# Reshaping an antibody interface with a PqqD family protein

The target was an HPr-rel-A system PqqD family protein from the Terrabacteria group: MSLFQLVEHAVFDTTDGDGVLLDGLSGYYFHLNPVATRMLEAALCYPTLDEVVARLHDAIEADDATLRDGVSLLQAQLRVHHLLVNEKGTAIS

The starting binder was an antibody Fv: VH: QVQLQQSGAELVRPGTSVKVSCKASGYNFTDHSTQWIKQRPGQGLEWIGVIFAKFDLIDYNANFKGKATLTADKSSSIVYMQLSSLTSDDSAVYFCARLSYRLGPALEYWGQGTTLTVSS VL: DVVMTQTPLSLPVSLGDQASISCSSSQSLLDSDGNNYLHWYLQKPGQSPKLLIYKASNRFSGVPDRFSGSGSGTYFTLKISRVEAEDLGVYFCSQGLEYPVTFGGGTKLEIK

Predicted structure:
């Protein structure tokens, strides 16, 4: 089970490097910059924050704390827009 | 040395907008999130929102959606908070602060505060 | 949102007294890594808040050892073994576990 799980009405498309996250119910678009796109990709593939951060070090030049805070903030945004399945959250920690 | 230097006090009329700045120095501000906190006189602290410039991620407390807008100028290392449609309830001291994940994420550095007075 | 509740709201003391401030949270702040994401701040009169204790019990750099934090889960305590004049001000607890960041209502430490 991955760290993030999108609701079934969400579509994530990474055409041309930048991610687009579409809410199929509201029709709302969320553009992600290249580094945030890498974060979401890793969070959809790996089960823990530690594993996600370890993978992101291959793609993003940032220290461990920067990556953890970025992933936590991305999670909060997705929750506000109701795009994540209810789970125990990875908080800003 | 890490510093957050905020713009000066503002005296404004109801119904107008104001933009408060927070200039970061001594670190690469895009590598850290910047938080904004409101404190009304004699009252506690209320979290307004966060901006993380590296990722272009912004989030707001529900109470401040439509009231506050956060932006950043990466070239000058300045974060801005705009408050719109000002009322007397917006009169407060506003702080920017840097979150430090190493400390579990705690607000390690705070700006000096910007006093906003909305006077009819 | 995680609700943070502080007691007391006001704590009058004499210099040299021991002081104790409590903070509770509406959900556990203990994470799977074994850390409690509870922080304490001191705001002296006319100043911005400053970090005092992080992760429940760790003193931030430059904080005197008369300050100590303890607790786990949903209950936390800040103690000052011998209150000095420089310790007067408002103390806030805060959780660093999830957004939105939330704070306790504050405890004013003041002279009797």
């Amino acid at each position: 089970m991955s760290l993030f799980q999108l609701v079934e009405h969400a579509v994530f498309d990474t055409t041309d490097g930048d991610g687009v996250l579409l809410d199929g119910l509201s029709g709302y678009y969320f553009h992600l910059n290249p580094v945030a796109t890498r974060m979401l990709e890793a969070a959809l593939c790996y089960p823990t924050l530690d594993e996600v951060v370890a993978r992101l070090h291959d793609a993003i030049e940032a220290d461990d704390a920067t990556l953890r805070d970025g992933v936590s903030l991305l999670q909060a945004q997705l929750r506000v827009h109701h795009l994540l399945v209810n789970e125990k959250g990875t908080a800003i920690s | 040395q890490v510093q957050l230097q905020q713009s000066g006090a503002e005296l404004v009329r109801p119904g107008t907008s104001v933009k408060v700045s927070c200039k970061a120095s001594g670190y690469n501000f895009t590598d850290h999130s910047t938080q904004w906190i409101k404190q009304r006189p004699g009252q506690g602290l209320e979290w307004i929102g966060v901006i993380f410039a590296k990722f272009d991620l912004i989030d707001y407390n529900a109470n401040f959606k439509g009231k506050a807008t956060l932006t950043a100028d990466k070239s000058s290392s300045i974060v801005y908070m705009q408050l719109s449609s000002l009322t007397s309830d917006d009169s407060a001291v506003y702080f920017c602060a840097r979150l430090s994940y190493r400390l579990g994420p705690a607000l390690e550095y705070w700006g000096q505060g910007t006093t906003l007075t909305v006077s009819s | 949102d995680v609700v943070m509740t502080q007691t007391p709201l006001s704590l009058p003391v004499s210099l040299g007294d021991q002081a104790s401030i409590s903070c509770s949270s509406s959900q556990s702040l203990l994470d799977s890594d074994g850390n409690n994401y509870l922080h304490w701040y001191l705001q002296k009169p006319g100043q911005s808040p400053k970090l005092l204790i992080y992760k429940a019990s760790n003193r931030f750099s430059g904080v005197p050892d008369r300050f100590s934090g303890s607790g786990s889960g949903t209950y936390f305590t800040l103690k000052i073994s011998r209150v000095e004049a420089e310790d007067l001000g408002v103390y806030f607890c805060s959780q660093g576990l999830e957004y939105p960041v939330t704070f306790g209502g504050g405890t004013k430490l003041e002279i009797k």

The site was largely helical, centered on target T66, D69, G70 and L73 and bordered by loops at N33 and A91 to S93. Antibody residues are labeled heavy or light, and numbering is sequential along each chain. All structures and binding outcomes here were computed, and none was measured in an experiment. Each mutant was compared with the baseline, the best design up to that point.

## 1. Heavy Y101V

Heavy Y101V ranked worse than the starting design. In CDR-H3, the tyrosine had rested against target A65, R68 and S93, whereas valine reached only A65. The shorter side chain probably covered too little of this surface.

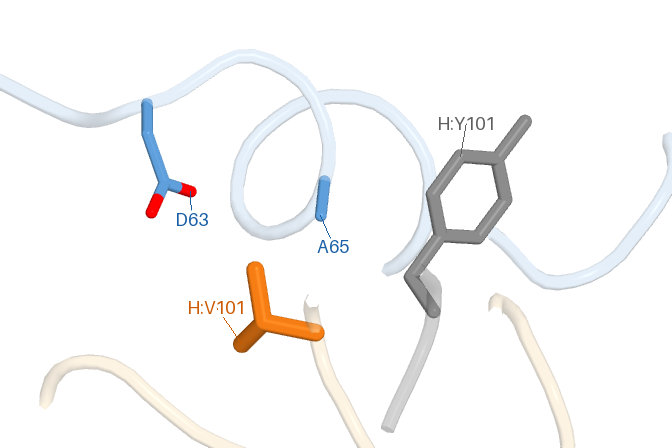
Heavy Y101V, with the old side chain in gray, the new one in orange, and target D63 and A65 in blue. Here and below, any dashes link polar atoms that lie close in one sampled model; a bond that most other predictions lack is treated as absent in the text.

## 2. Heavy S33T, heavy L57G and light Y37W

Together, heavy S33T, heavy L57G and light Y37W gave a large predicted loss. Originally, heavy S33 hydrogen-bonded to target D69, heavy L57 covered target L73 and L74, and light Y37 touched target S93. The mutant could not be placed reliably. Stripping away the hydrophobic leucine may have hurt, but no substitution was tested separately.

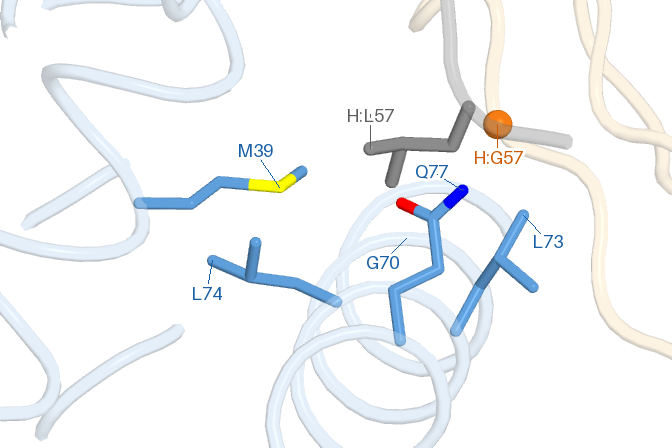
Heavy L57G beside target G70, L73 and L74.

## 3. Heavy F52I

Heavy F52I scored far below the baseline. The CDR-H2 phenylalanine had lain across target T66, D69, G70 and L73, and no dependable complex emerged with isoleucine. Hydrophobicity alone was evidently insufficient, and branching close to the backbone may have fitted this helix poorly.

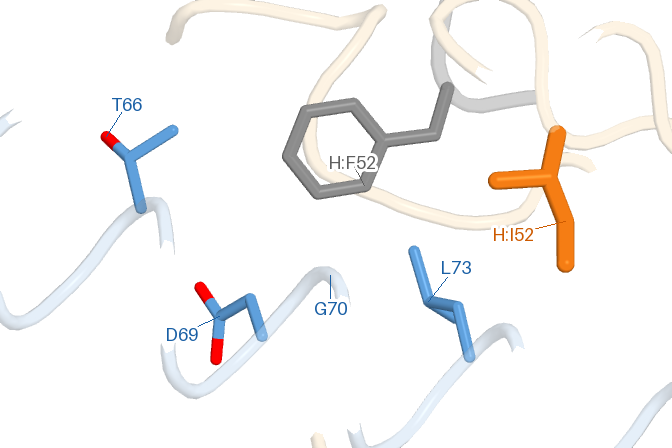
Heavy F52I with target T66, D69, G70 and L73.

## 4. Heavy S33R

Heavy S33R produced a large predicted gain and became the baseline. Where the CDR-H1 serine had offered a hydrogen bond to target D69, arginine formed a salt bridge, packed against target D69 and L73, and hydrogen-bonded to target S72. Its length and positive charge likely suited this acidic spot, outweighing losses such as the hydrogen bond from light Y99 to target D69.

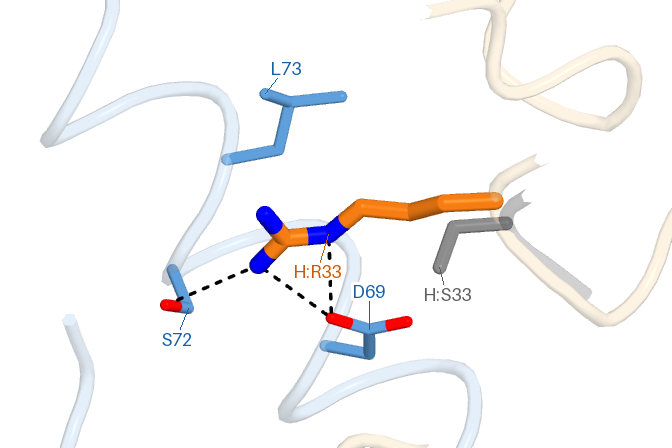
Heavy S33R with target D69, S72 and L73.

## 5. Heavy Y101H, light L30F and light Y37I

The mutant combining heavy Y101H, light L30F and light Y37I was predicted to bind far worse. Heavy Y101 had by now settled against target R68, D69, S72 and I92, while histidine met only A65 and D69. Neither new light residue made steady contact, and nearby light D31 lost hold of target T90 and A91. Either chain could have been responsible.

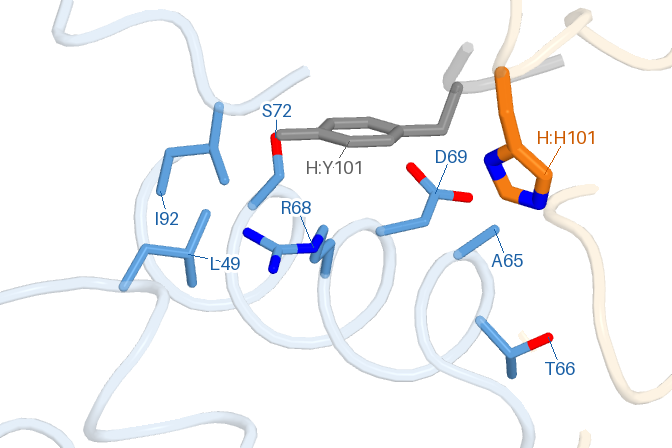
Heavy Y101H among target A65, R68, D69, S72 and I92.

## 6. Heavy D31N

Heavy D31N ranked about level with the baseline and was not kept. Both residues leaned on target T66 and hydrogen-bonded to it through their backbone, suggesting that the negative charge mattered little here.

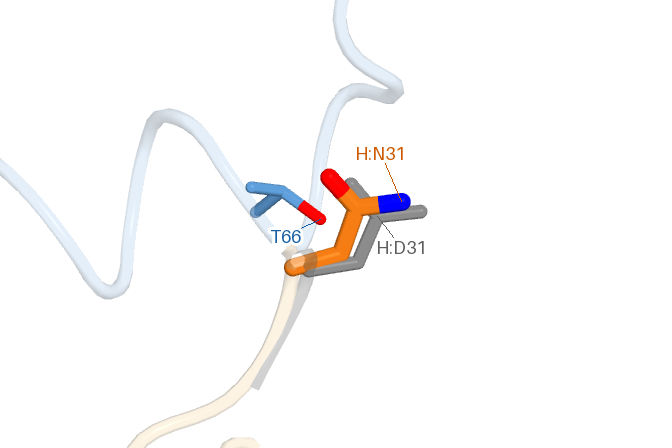
Heavy D31N next to target T66.

## 7. Heavy P105H

Heavy P105H outperformed the baseline in silico and was carried forward with heavy S33R. The CDR-H3 proline had only grazed target S93. Histidine lay against target A91, I92 and S93 and hydrogen-bonded to the S93 backbone. A polar ring able to donate a hydrogen bond, which proline cannot do, plausibly suited the exposed end of the target chain.

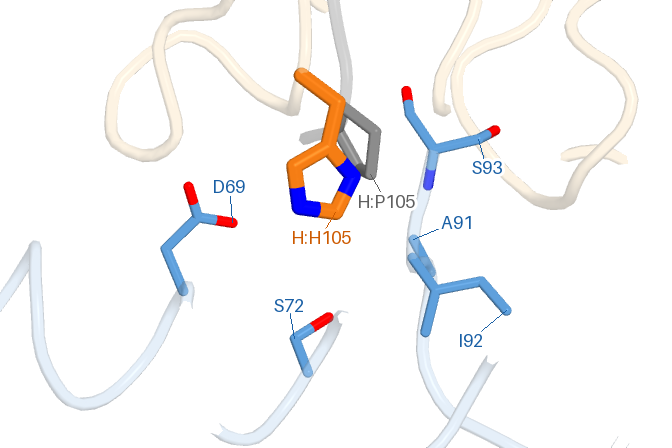
Heavy P105H near target A91, I92 and S93.

## 8. Heavy D31E, light G96M and light Y99R

A predicted loss followed from heavy D31E, light G96M and light Y99R. Glutamate added a hydrogen bond to target T66. In CDR-L3, methionine packed against target S93 but lost glycine's backbone-to-backbone bond there. Arginine bonded to the backbone of target I92 and S93, giving up tyrosine's contact with target L73. Heavy H105 also slipped off target S93. The new polar contacts may not have repaid these losses.

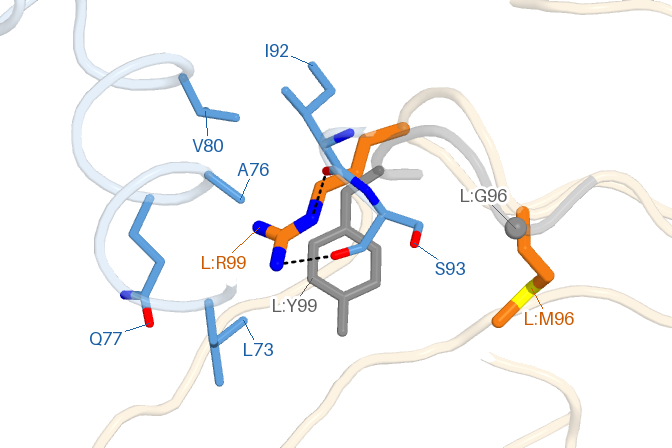
Light Y99R and light G96M with target L73, I92 and S93.

## 9. Heavy R33W, heavy L57Y and light Y99I

With heavy R33W, heavy L57Y and light Y99I, the design ranked far worse. Its placement was too uncertain to assign contacts. The replaced residues had all touched target L73, and tryptophan could not reproduce arginine's salt bridge to target D69, so both shape and charge may have suffered.

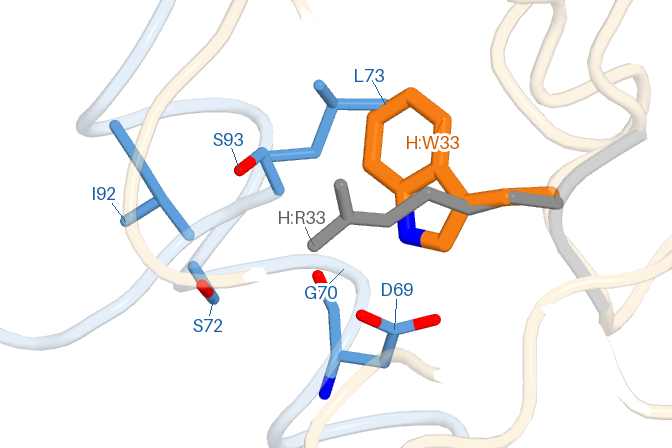
Heavy R33W overlaid on the baseline complex near target D69, S72 and L73.

## 10. Heavy F52S

Heavy F52S underperformed by a wide margin in silico. No trustworthy binding arrangement was found. A small, polar serine presumably could not replace the ring's broad coverage of target T66, D69, G70 and L73.

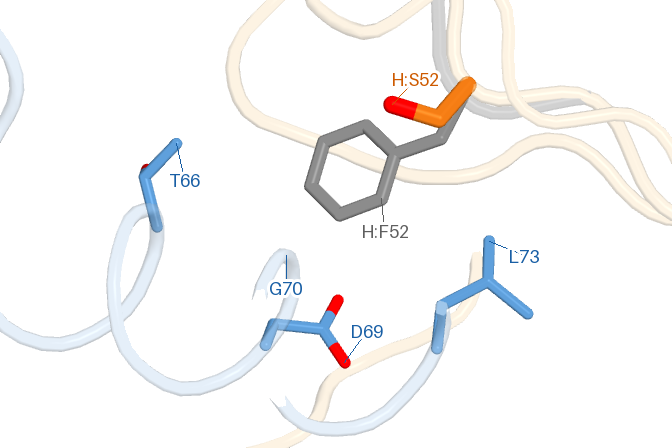
Heavy F52S overlaid on the baseline complex with target T66, D69, G70 and L73.

## 11. Heavy F52L, heavy D59L and heavy Y101R

Heavy F52L, D59L and Y101R together scored above the baseline, and all were kept. Heavy L52 retained target D69 and L73 while letting go of T66 and G70. Heavy L59 extended the aspartate's contact with target Q77 to the nonpolar A76 and V80. Heavy R101 left target R68 and joined heavy R33 in salt-bridging to target D69.

Better hydrophobic and charge matching may have offset the smaller footprint at heavy 52, although no single substitution could be credited.

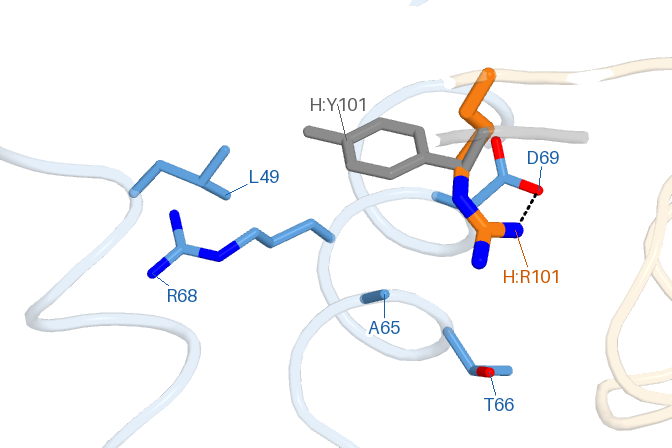
Heavy Y101R with target A65, R68 and D69.

## 12. Heavy R33L, heavy L52G and heavy R101I

Combining heavy R33L, L52G and R101I caused a large predicted loss. The salt bridges to target D69 vanished, and glycine made no stable contact. The antibody sat differently, with heavy L33 on target Q77 and V80 and heavy I101 on target A76 and V80. This suggested that the replaced residues had jointly anchored its orientation.

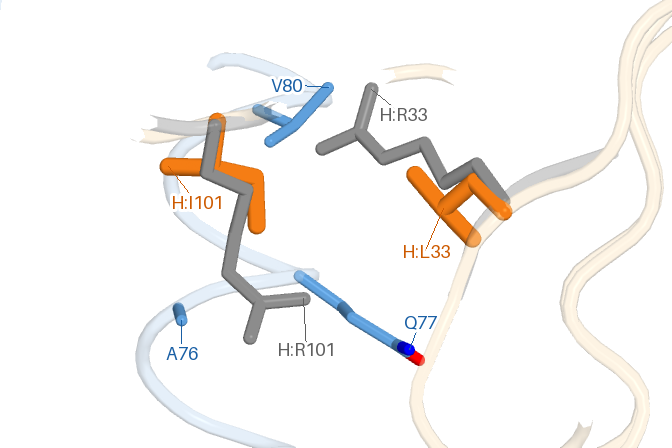
Heavy R33L and R101I near target A76, Q77 and V80, with the baseline antibody overlaid on the mutant complex.

## 13. Light G96S

Light G96S left predicted binding essentially unchanged and was not adopted. In this baseline the glycine merely brushed target I92, and serine found no lasting partner, so little was apparently at stake.

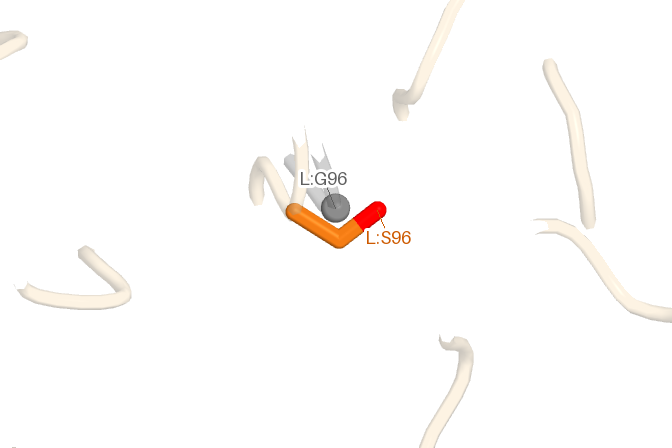
Light G96S, with no target residue near enough to draw.

## 14. Heavy D31E, heavy F55Y and light L97V

Heavy D31E, heavy F55Y and light L97V scored far below the baseline as a group. Heavy F55 had occupied a largely hydrophobic patch formed by target V35, M39, I60, A62, T66, L67 and G70. Tyrosine hydrogen-bonded to the target T66 backbone but lost packing there and at I60, A62 and L67, and neighboring heavy K54 and D56 also shed contacts.

Heavy E31 stayed on target T66, and light V97 gained a backbone bond to target I92. The added hydroxyl was therefore a plausible, though unisolated, cause.

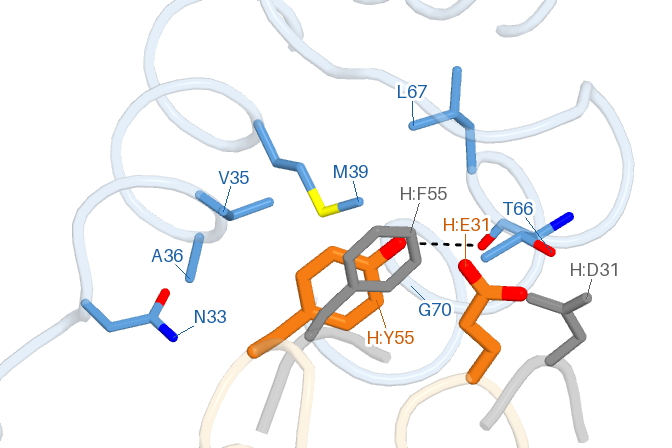
Heavy F55Y and D31E with target N33, V35, M39, T66 and L67.

## 15. Heavy D31L

Heavy D31L scored on a par with the baseline and was set aside. Leucine removed a negative charge close to target D63, but it only skimmed target T66 and D69, while heavy K54 and R101 lost some packing. Reduced repulsion and looser contact may have canceled out.

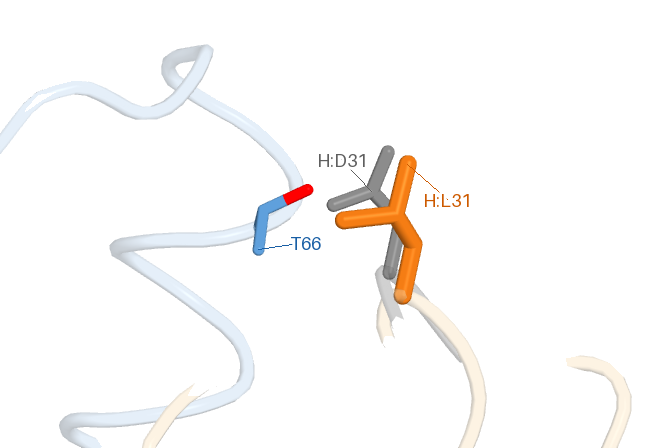
Heavy D31L beside target T66.

## The resulting design

The best design was mutant 11, which carried heavy S33R, F52L, D59L, Y101R and P105H. It was predicted to bind far better than the start, with a confidently modeled interface.

Final sequence: VH: QVQLQQSGAELVRPGTSVKVSCKASGYNFTDHRTQWIKQRPGQGLEWIGVILAKFDLILYNANFKGKATLTADKSSSIVYMQLSSLTSDDSAVYFCARLSRRLGHALEYWGQGTTLTVSS VL: DVVMTQTPLSLPVSLGDQASISCSSSQSLLDSDGNNYLHWYLQKPGQSPKLLIYKASNRFSGVPDRFSGSGSGTYFTLKISRVEAEDLGVYFCSQGLEYPVTFGGGTKLEIK

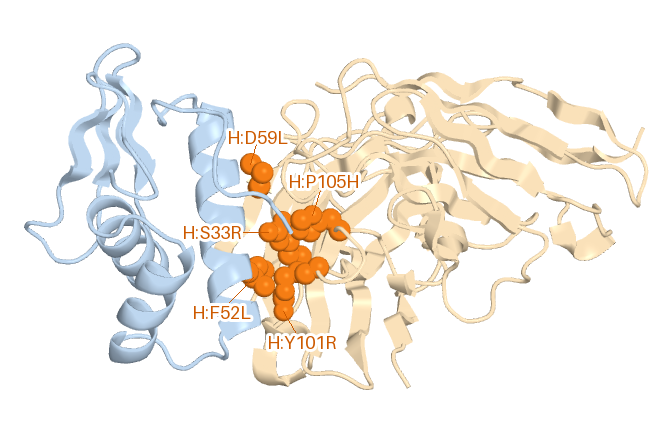
The final complex, with the target in pale blue, the antibody in pale orange and the substituted side chains as orange spheres.

## What this target wanted from a binder

The predictions favored positive charge at target D69, surrounded by close hydrophobic packing. The clearest evidence was for arginine at heavy 33, followed by histidine at heavy 105 near target I92, since each helped as a lone substitution. Arginine at heavy 101 and leucine at heavy 59, facing target A76 and V80, were supported only in combination with heavy F52L.

CDR-H2 supplied much of the packing. The favored designs had phenylalanine or leucine at heavy 52 and leucine at heavy 57 against target L73, with phenylalanine at heavy 55 in the patch around target V35 and M39. Light Y99 also covered target L73. Heavy 31 was permissive, accepting asparagine or leucine without benefit.

The predictions disfavored isoleucine or serine at heavy 52 and valine at heavy 101. They also went against combinations that removed heavy R33, replaced heavy L57 or light Y99, or added a hydroxyl to heavy F55, even where new hydrogen bonds formed.